On one helix of this target, a lysine sits close to a second lysine, with a phenylalanine between them in the sequence. A binder that settles here has to answer positive charge and aromatic surface at once. The target is an archaeal HEPN domain-containing protein, and the binder is a small helical protein of 70 residues.

Target sequence: MFKIAMGVSWYVKVVYEWYRECEKKGLSNCDKEAFRKFGYWRHEASHGSCYELWEKADEYFEKVGLDYRYPEYLDVNKFFCWPFKGELDYNEKVCRLLKEALRYAKENINDEFLKLHAKFLIKLIETAEKLKSGIICI

Starting binder: LSSLKPGEKVTAEDLKELLEKLEKGEATKEELLAAKQSPNTSDVLEKLFDEGVFSEKEVFMVAGAVFTVQ

The two are predicted to dock like this:
Amino acid sequence: MFKIAMGVSWYVKVVYEWYRECEKKGLSNCDKEAFRKFGYWRHEASHGSCYELWEKADEYFEKVGLDYRYPEYLDVNKFFCWPFKGELDYNEKVCRLLKEALRYAKENINDEFLKLHAKFLIKLIETAEKLKSGIICI
Amino acid sequence: LSSLKPGEKVTAEDLKELLEKLEKGEATKEELLAAKQSPNTSDVLEKLFDEGVFSEKEVFMVAGAVFTVQ
Repeated sequence: MFKIAMGVSWYVKVVYEWYRECEKKGLSNCDKEAFRKFGYWRHEASHGSCYELWEKADEYFEKVGLDYRYPEYLDVNKFFCWPFKGELDYNEKVCRLLKEALRYAKENINDEFLKLHAKFLIKLIETAEKLKSGIICI
Repeated sequence: LSSLKPGEKVTAEDLKELLEKLEKGEATKEELLAAKQSPNTSDVLEKLFDEGVFSEKEVFMVAGAVFTVQ
């Protein structure tokens, strides 16, 4: 039985751009400096873990009545690379909805690794909010 | 960590020991399973990160080893 180990990556966009400029200069400590200056800004999870988080987040979105009629619907699903990888512009309401959905997932999943992913994705969203930055999801 | 029974809660000291062993290639399957079966491993890892004791790499090195062990 094979697992297809495809990862999903999240980056706070303005930090990603800063990081790329830092690396273009050939500096050796760009990752450490990015975390020090900006906070938690990059995260990775398996595609399977992301899908399971999305399933719980979608339960929450249904619970609060968020569906295709609302402009935020596309953006909250893009965060989980569903149906496509993407980039989210900063949107205060989208960040709030995502954090609420991730808190719901954290409280309603019995998998410690998935709880850890949810906890750290919330930290990433908080960094994006602090910087008023979009999020890259690839 | 050697005395941790399945289902018992891990301590911060347990996970610090486990990280040290992982860095040396000395962590045993039994130790990883014990941490996997513990109900609070994610809470303690987050606490260690929040307190600055573990970096993000250290958190996910431990989590990756623990939660993929069979």

The first lysine is K119 of the target, and its neighbors along the helix include E112, F113, K115, L116, H117, F120 and K123. In the starting model, binder residues D43 and E46 form salt bridges with K119, while E46 and D50 do the same with K123. Binder F60 packs against H43, F113, L116 and F120 of the target. Everything here, structures and changes in binding alike, comes from a prediction model's judgment of the interface; nothing has been tested in the lab.

Start with four mutations together: S38A, S42L, G64K and F67Y. In the binder, S38 lies in a loop and only grazes target E112. S42, on helix 3, hydrogen-bonds to E112 and packs against E112 and L116. On helix 4, G64 has no steady contact, and F67 lies against E112 and F113. Does this mutant weaken or strengthen the association of the binder with the target? The prediction is that it weakens it. The model no longer places the binder with confidence, so the contacts cannot say which mutation is to blame. The starting design remains the reference.

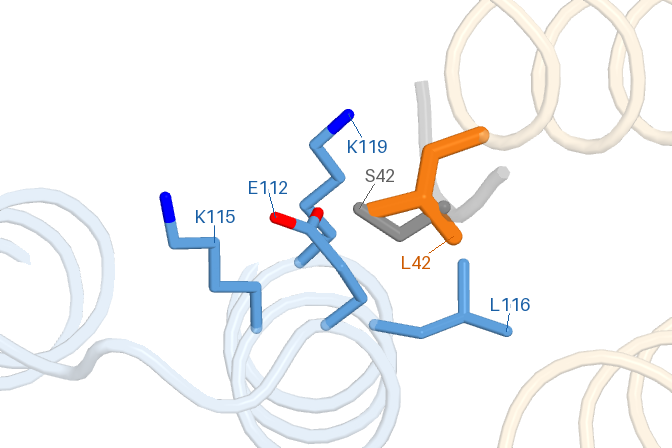
S42L with target residues E112, K115, L116 and K119; the old side chain is gray, the new one orange and the target's residues blue. Dashes in these pictures mark polar contacts in a single prediction; only those that persist from model to model count as bonds in the text.

Now take E56D+G64K. Binder E56, at helix 4, packs on target F35 and Y40 but has a like charge nearby in D31. G64 still touches nothing steadily. Does E56D+G64K make the binder–target association less stable? No, it is predicted to become much more stable. D56 keeps to Y40 and is no longer listed against D31, and K64 now packs on F113. Elsewhere, F49 gains F35 and F60 gains H117, while S42 loses its backbone hydrogen bond to E112. Easing the clash of negative charges probably helps, though the two mutations are not separated. This mutant becomes the reference.

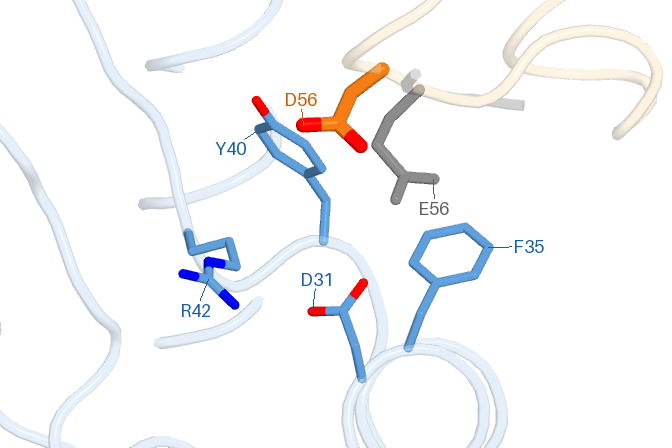
E56D with target residues D31, F35, Y40 and R42.

Next comes E46D+D56M. Binder E46 packs on and pairs with both K119 and K123 of the target, and D56 packs on Y40. Does this mutant strengthen how the binder holds onto the target? No, binding is predicted to get much weaker, and the pose is lost. D46 keeps the negative charge but is shorter, so it may serve the two lysines less well; M56 gives up its charge altogether. The pair cannot be untangled, and the reference stands.

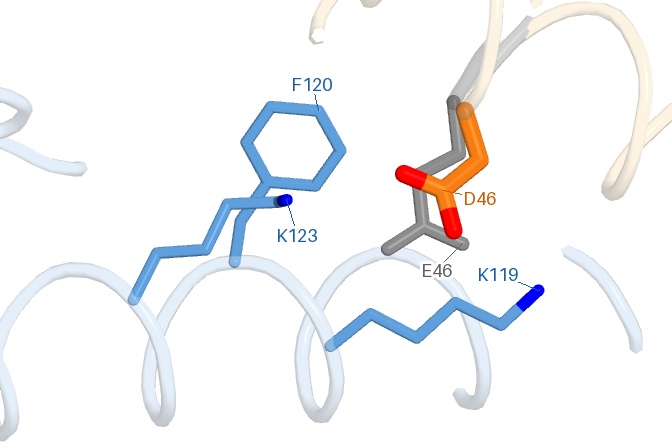
E46D, laid onto the earlier design's pose, with target residues K119, F120 and K123.

What happens to binding in the S3N+K64G mutant? S3 is in a binder loop away from the target, while K64 packs on target F113. The model expects binding to go down, by a large margin. N3 still touches nothing, G64 merely skims F113, and S42 loses its packing on E112 and L116. Glycine has no side chain to cover the phenylalanine, which is a likely part of the loss. The reference is unchanged.

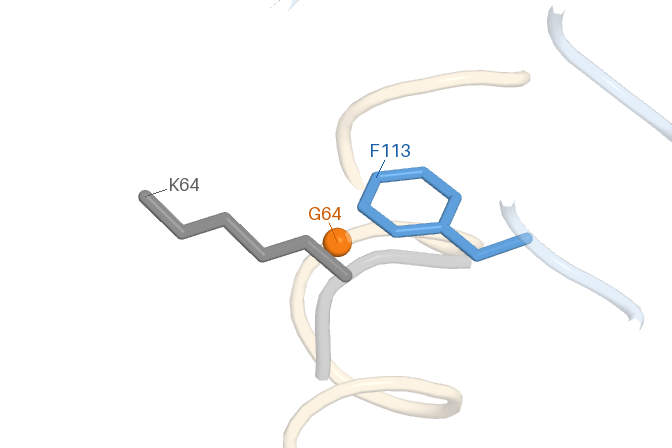
K64G with target residue F113.

Consider S42K+F49H+F67Q. In the reference, S42 hydrogen-bonds to target E112 and packs on E112 and L116; F49 packs on F35, Y40, F120 and K123; F67 packs on E112 and F113. Does this mutant weaken or strengthen the association? It weakens it severely, according to the model, which finds no dependable placement. One plausible cause is K42, which brings positive charge toward a helix already carrying K115 and K119, but three mutations share the result. The reference holds.

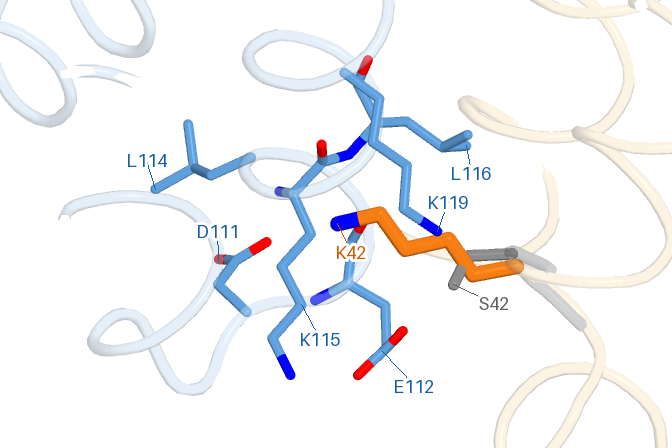
S42K, laid onto the earlier design's pose, with target residues D111, E112, L114, K115, L116 and K119.

Does D50E+A63Y+F67N make the association less stable? Binder D50 pairs with target K123, A63 packs on F113, and F67 packs on E112 and F113. Yes, the complex is predicted to be far less stable, again without a trustworthy pose. D50E preserves the charge, so suspicion falls more naturally on the bulky tyrosine replacing a small alanine, or on the polar asparagine replacing an aromatic ring. Nothing here isolates either, and the reference stays.

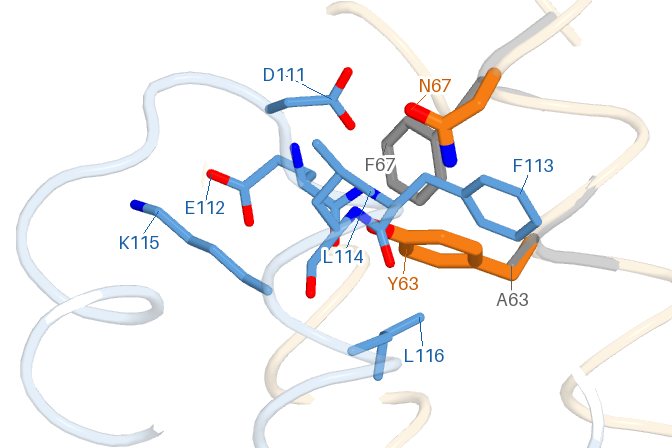
A63Y and F67N, laid onto the earlier design's pose, with target residues D111, E112, F113, L114, K115 and L116.

Now try L45K+E46G+A63E. Binder L45, on helix 3, makes only light contact with target L116. E46 pairs with K119 and K123, and A63 packs on F113. Does this mutant strengthen the binder's hold? No, the hold is predicted to become much weaker, with the pose unresolved. E46G removes a negative charge that faces two lysines, a likely cost, though the other mutations may matter as much. The reference is kept.

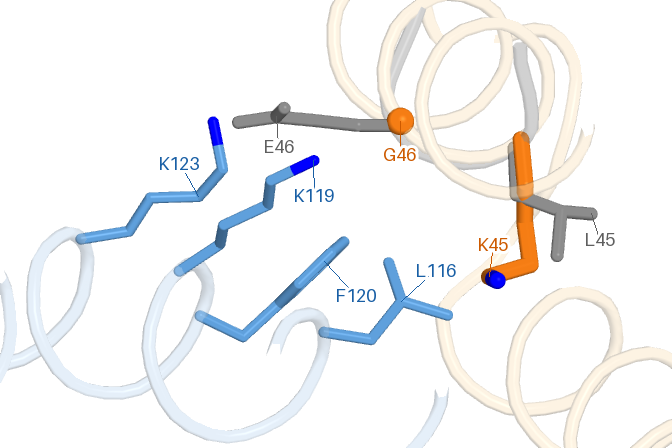
L45K and E46G, laid onto the earlier design's pose, with target residues L116, K119, F120 and K123.

What happens to binding in the G7N+P39S mutant? Both residues sit in binder loops, and neither has a steady target contact. Binding likely stays put, in the model's view. N7 remains clear of the target and S39 just brushes E112, so there is little at the interface to change. The reference carries on as before.

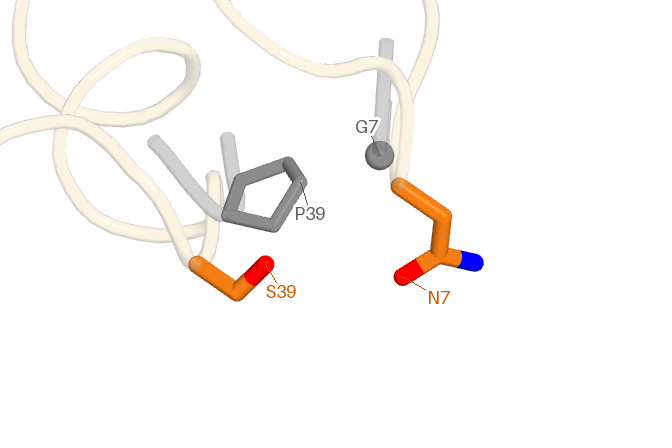
P39S and G7N, with no target residue close enough to be drawn.

Take L45K+K64R. Binder L45 lightly touches target L116, and K64 packs on F113. Does this mutant weaken or strengthen the association? It weakens it greatly, by prediction, and no reliable pose survives. K64R keeps its positive charge, whereas L45K adds a new one near a lysine-rich helix, so L45K is the more natural suspect, though not a proven one. The reference does not move.

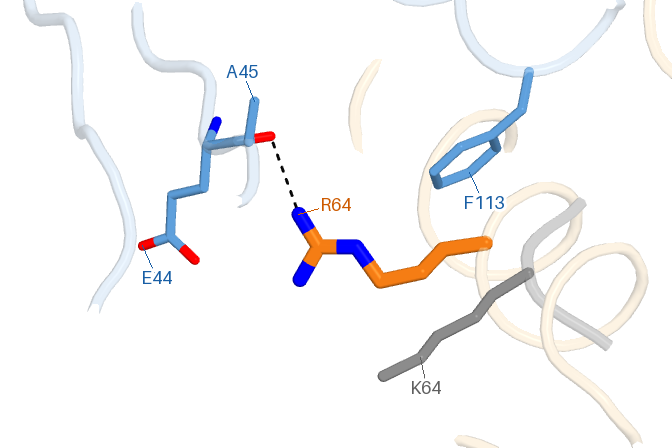
K64R with target residues E44, A45 and F113.

Does S42K+F67R make the association less stable? Binder S42 hydrogen-bonds to target E112 and packs on E112 and L116, while F67 packs on E112 and F113. Yes, much less stable, the model predicts, and it cannot settle the binder in place. Both mutations bring positive charge to a surface that already has K115 and K119, which may outweigh any attraction to E112. The reference remains.

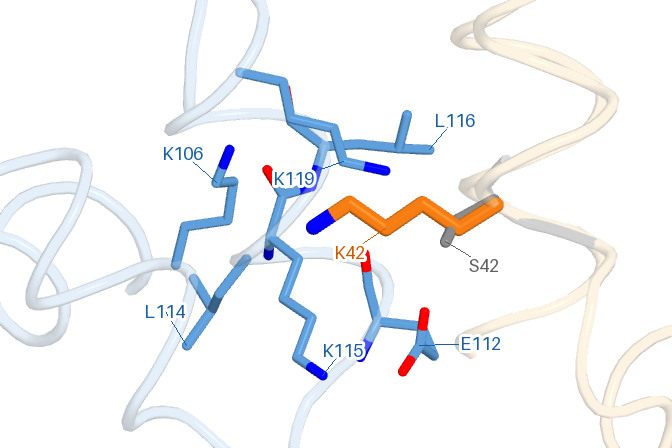
S42K, laid onto the earlier design's pose, with target residues K106, E112, L114, K115, L116 and K119.

Here is a larger set: A34I+S42I+M61F+F67Y. Binder A34, on helix 2, and M61, on helix 4, have no steady target contact. S42 and F67 have the contacts just described. Does this mutant strengthen how the binder holds on? Yes, it is predicted to strengthen binding. I42 gives up the hydrogen bond but packs on E112, K115, L116 and K119; Y67 keeps F67's partners, and I34 and F61 still touch nothing. The larger greasy side chain at 42 is a reasonable explanation, but the set was tested as one. It becomes the new reference.

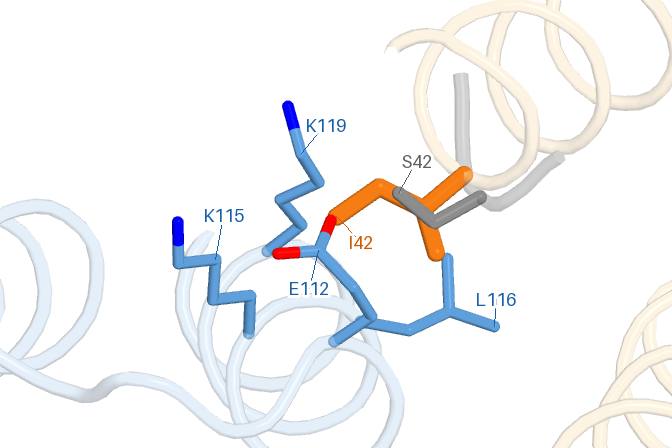
S42I with target residues E112, K115, L116 and K119.

What happens to binding in the I42S+V53I+D56Q mutant? Binder I42 has the packing just gained, loop residue V53 touches nothing, and D56 packs on target Y40. Binding likely goes down, and far. S42 regains a hydrogen bond to E112 but loses the packing, and V59 loses L116. Q56 actually gains, packing on F35 and Y40 and hydrogen-bonding to Y40 and the backbone of R42. The lost greasy contact at 42 therefore seems the likelier cost. The reference stays.

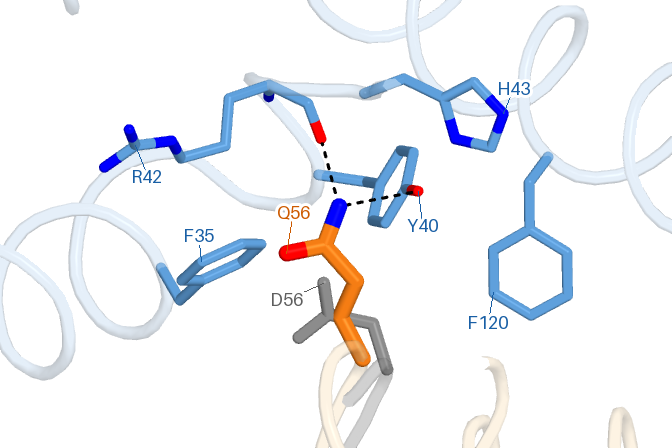
D56Q with target residues F35, Y40, R42, H43 and F120.

Next, F49V+F60M+K64R. Binder F49 packs on target Y40, F120 and K123; F60 on H43, F113, L116, H117 and F120; K64 on F113. Does this mutant weaken or strengthen the association? It is predicted to weaken it. V49 holds F35 and F120, M60 keeps only H43 and F113, and R64 barely reaches E44 and F113. I42, V59 and A63 each lose a contact too. New salt bridges from K57 to D31 and from E58 to K32 do not appear to compensate for the lost aromatic packing. The reference is retained.

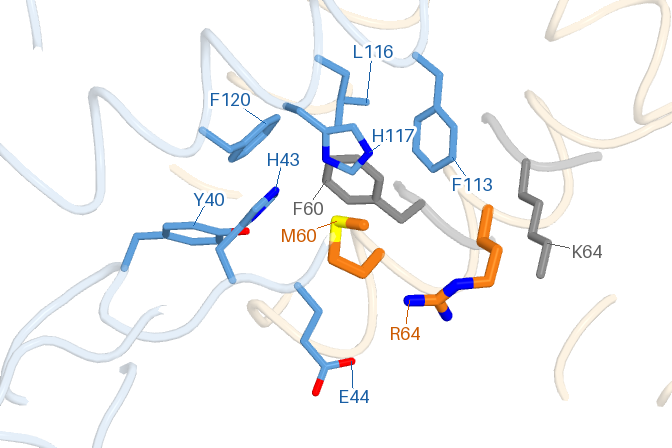
F60M and K64R with target residues Y40, H43, E44, F113, L116, H117 and F120.

Does L45P+F60Y make the association less stable? Binder L45 lightly touches target L116, and F60 has the broad packing just described. Yes, far less stable by prediction, with no firm pose. Proline fits poorly inside a helix, so L45P may disturb helix 3 itself; the contribution of F60Y stays unknown. The reference is untouched.

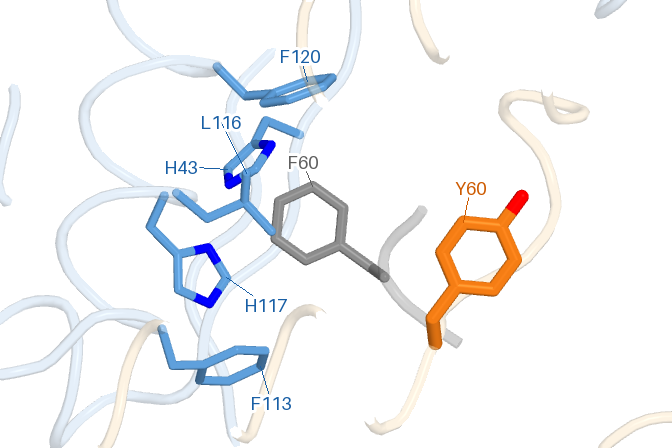
F60Y, laid onto the earlier design's pose, with target residues H43, F113, L116, H117 and F120.

Now S3N+E31D+S55T. S3 and S55 are in binder loops and E31 is on helix 2; none has a steady target contact. Does this mutant strengthen the binder's hold? Yes, the model predicts stronger binding. Yet N3, D31 and T55 touch nothing steadily either, so the contacts do not explain the gain. This mutant becomes the reference.

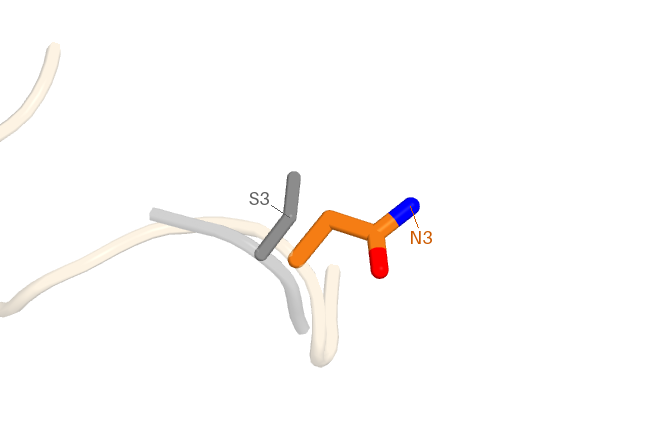
S3N, with no target residue close enough to be drawn.

What happens to binding in the E46Q+D50A+F60E mutant? Binder E46 pairs with target K119 and K123, D50 pairs with K123, and F60 packs on H43, F113, L116, H117 and F120. It likely goes down, by a wide margin, and the pose dissolves. The mutant strips negative charge from in front of the lysines and puts a charge where an aromatic ring was packed; either could account for the loss. The reference survives.

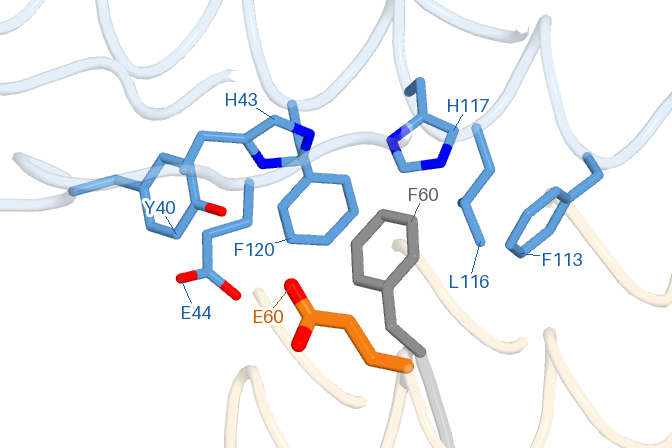
F60E, laid onto the earlier design's pose, with target residues Y40, H43, E44, F113, L116, H117 and F120.

That leaves the S3N+E31D+S55T mutant as the best design overall, predicted to bind far more strongly than the starting one.

Final binder: LSNLKPGEKVTAEDLKELLEKLEKGEATKEDLLIAKQSPNTIDVLEKLFDEGVFTDKEVFFVAKAVYTVQ

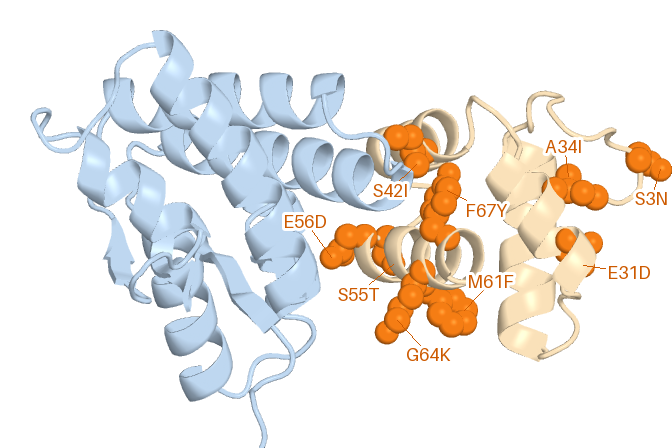
The whole final complex, with the target pale blue, the binder pale orange, and the side chains that differ from the start as orange spheres.

So what does this target want? The predictions favor acids on binder helix 3 facing the lysines: D43 for K119, E46 for K119 and K123, and D50 for K123. Every mutant that alters E46 or D50 scores lower, even when the charge is kept, but always alongside other mutations. D43 is never varied.

They also favor aromatic side chains at 49, 60 and 67. F60 spans H43, F113, L116, H117 and F120, and its replacements all occur in weaker mutants. At 67, phenylalanine and tyrosine both appear in good designs, while polar or charged substitutes appear only in poor ones. Position 42 seems to suit isoleucine, though serine served earlier, and leucine's one appearance, in a mixed set, did not help.

On helix 4, a small A63 and a lysine at 64 both cover F113, and an aspartate at 56 packs on Y40 and, in the final model, pairs with R42. What to avoid, as far as these grouped mutations can show, is added positive charge at 42, 45 or 67, proline at 45, and the loss of aromatic packing around F113 and F120.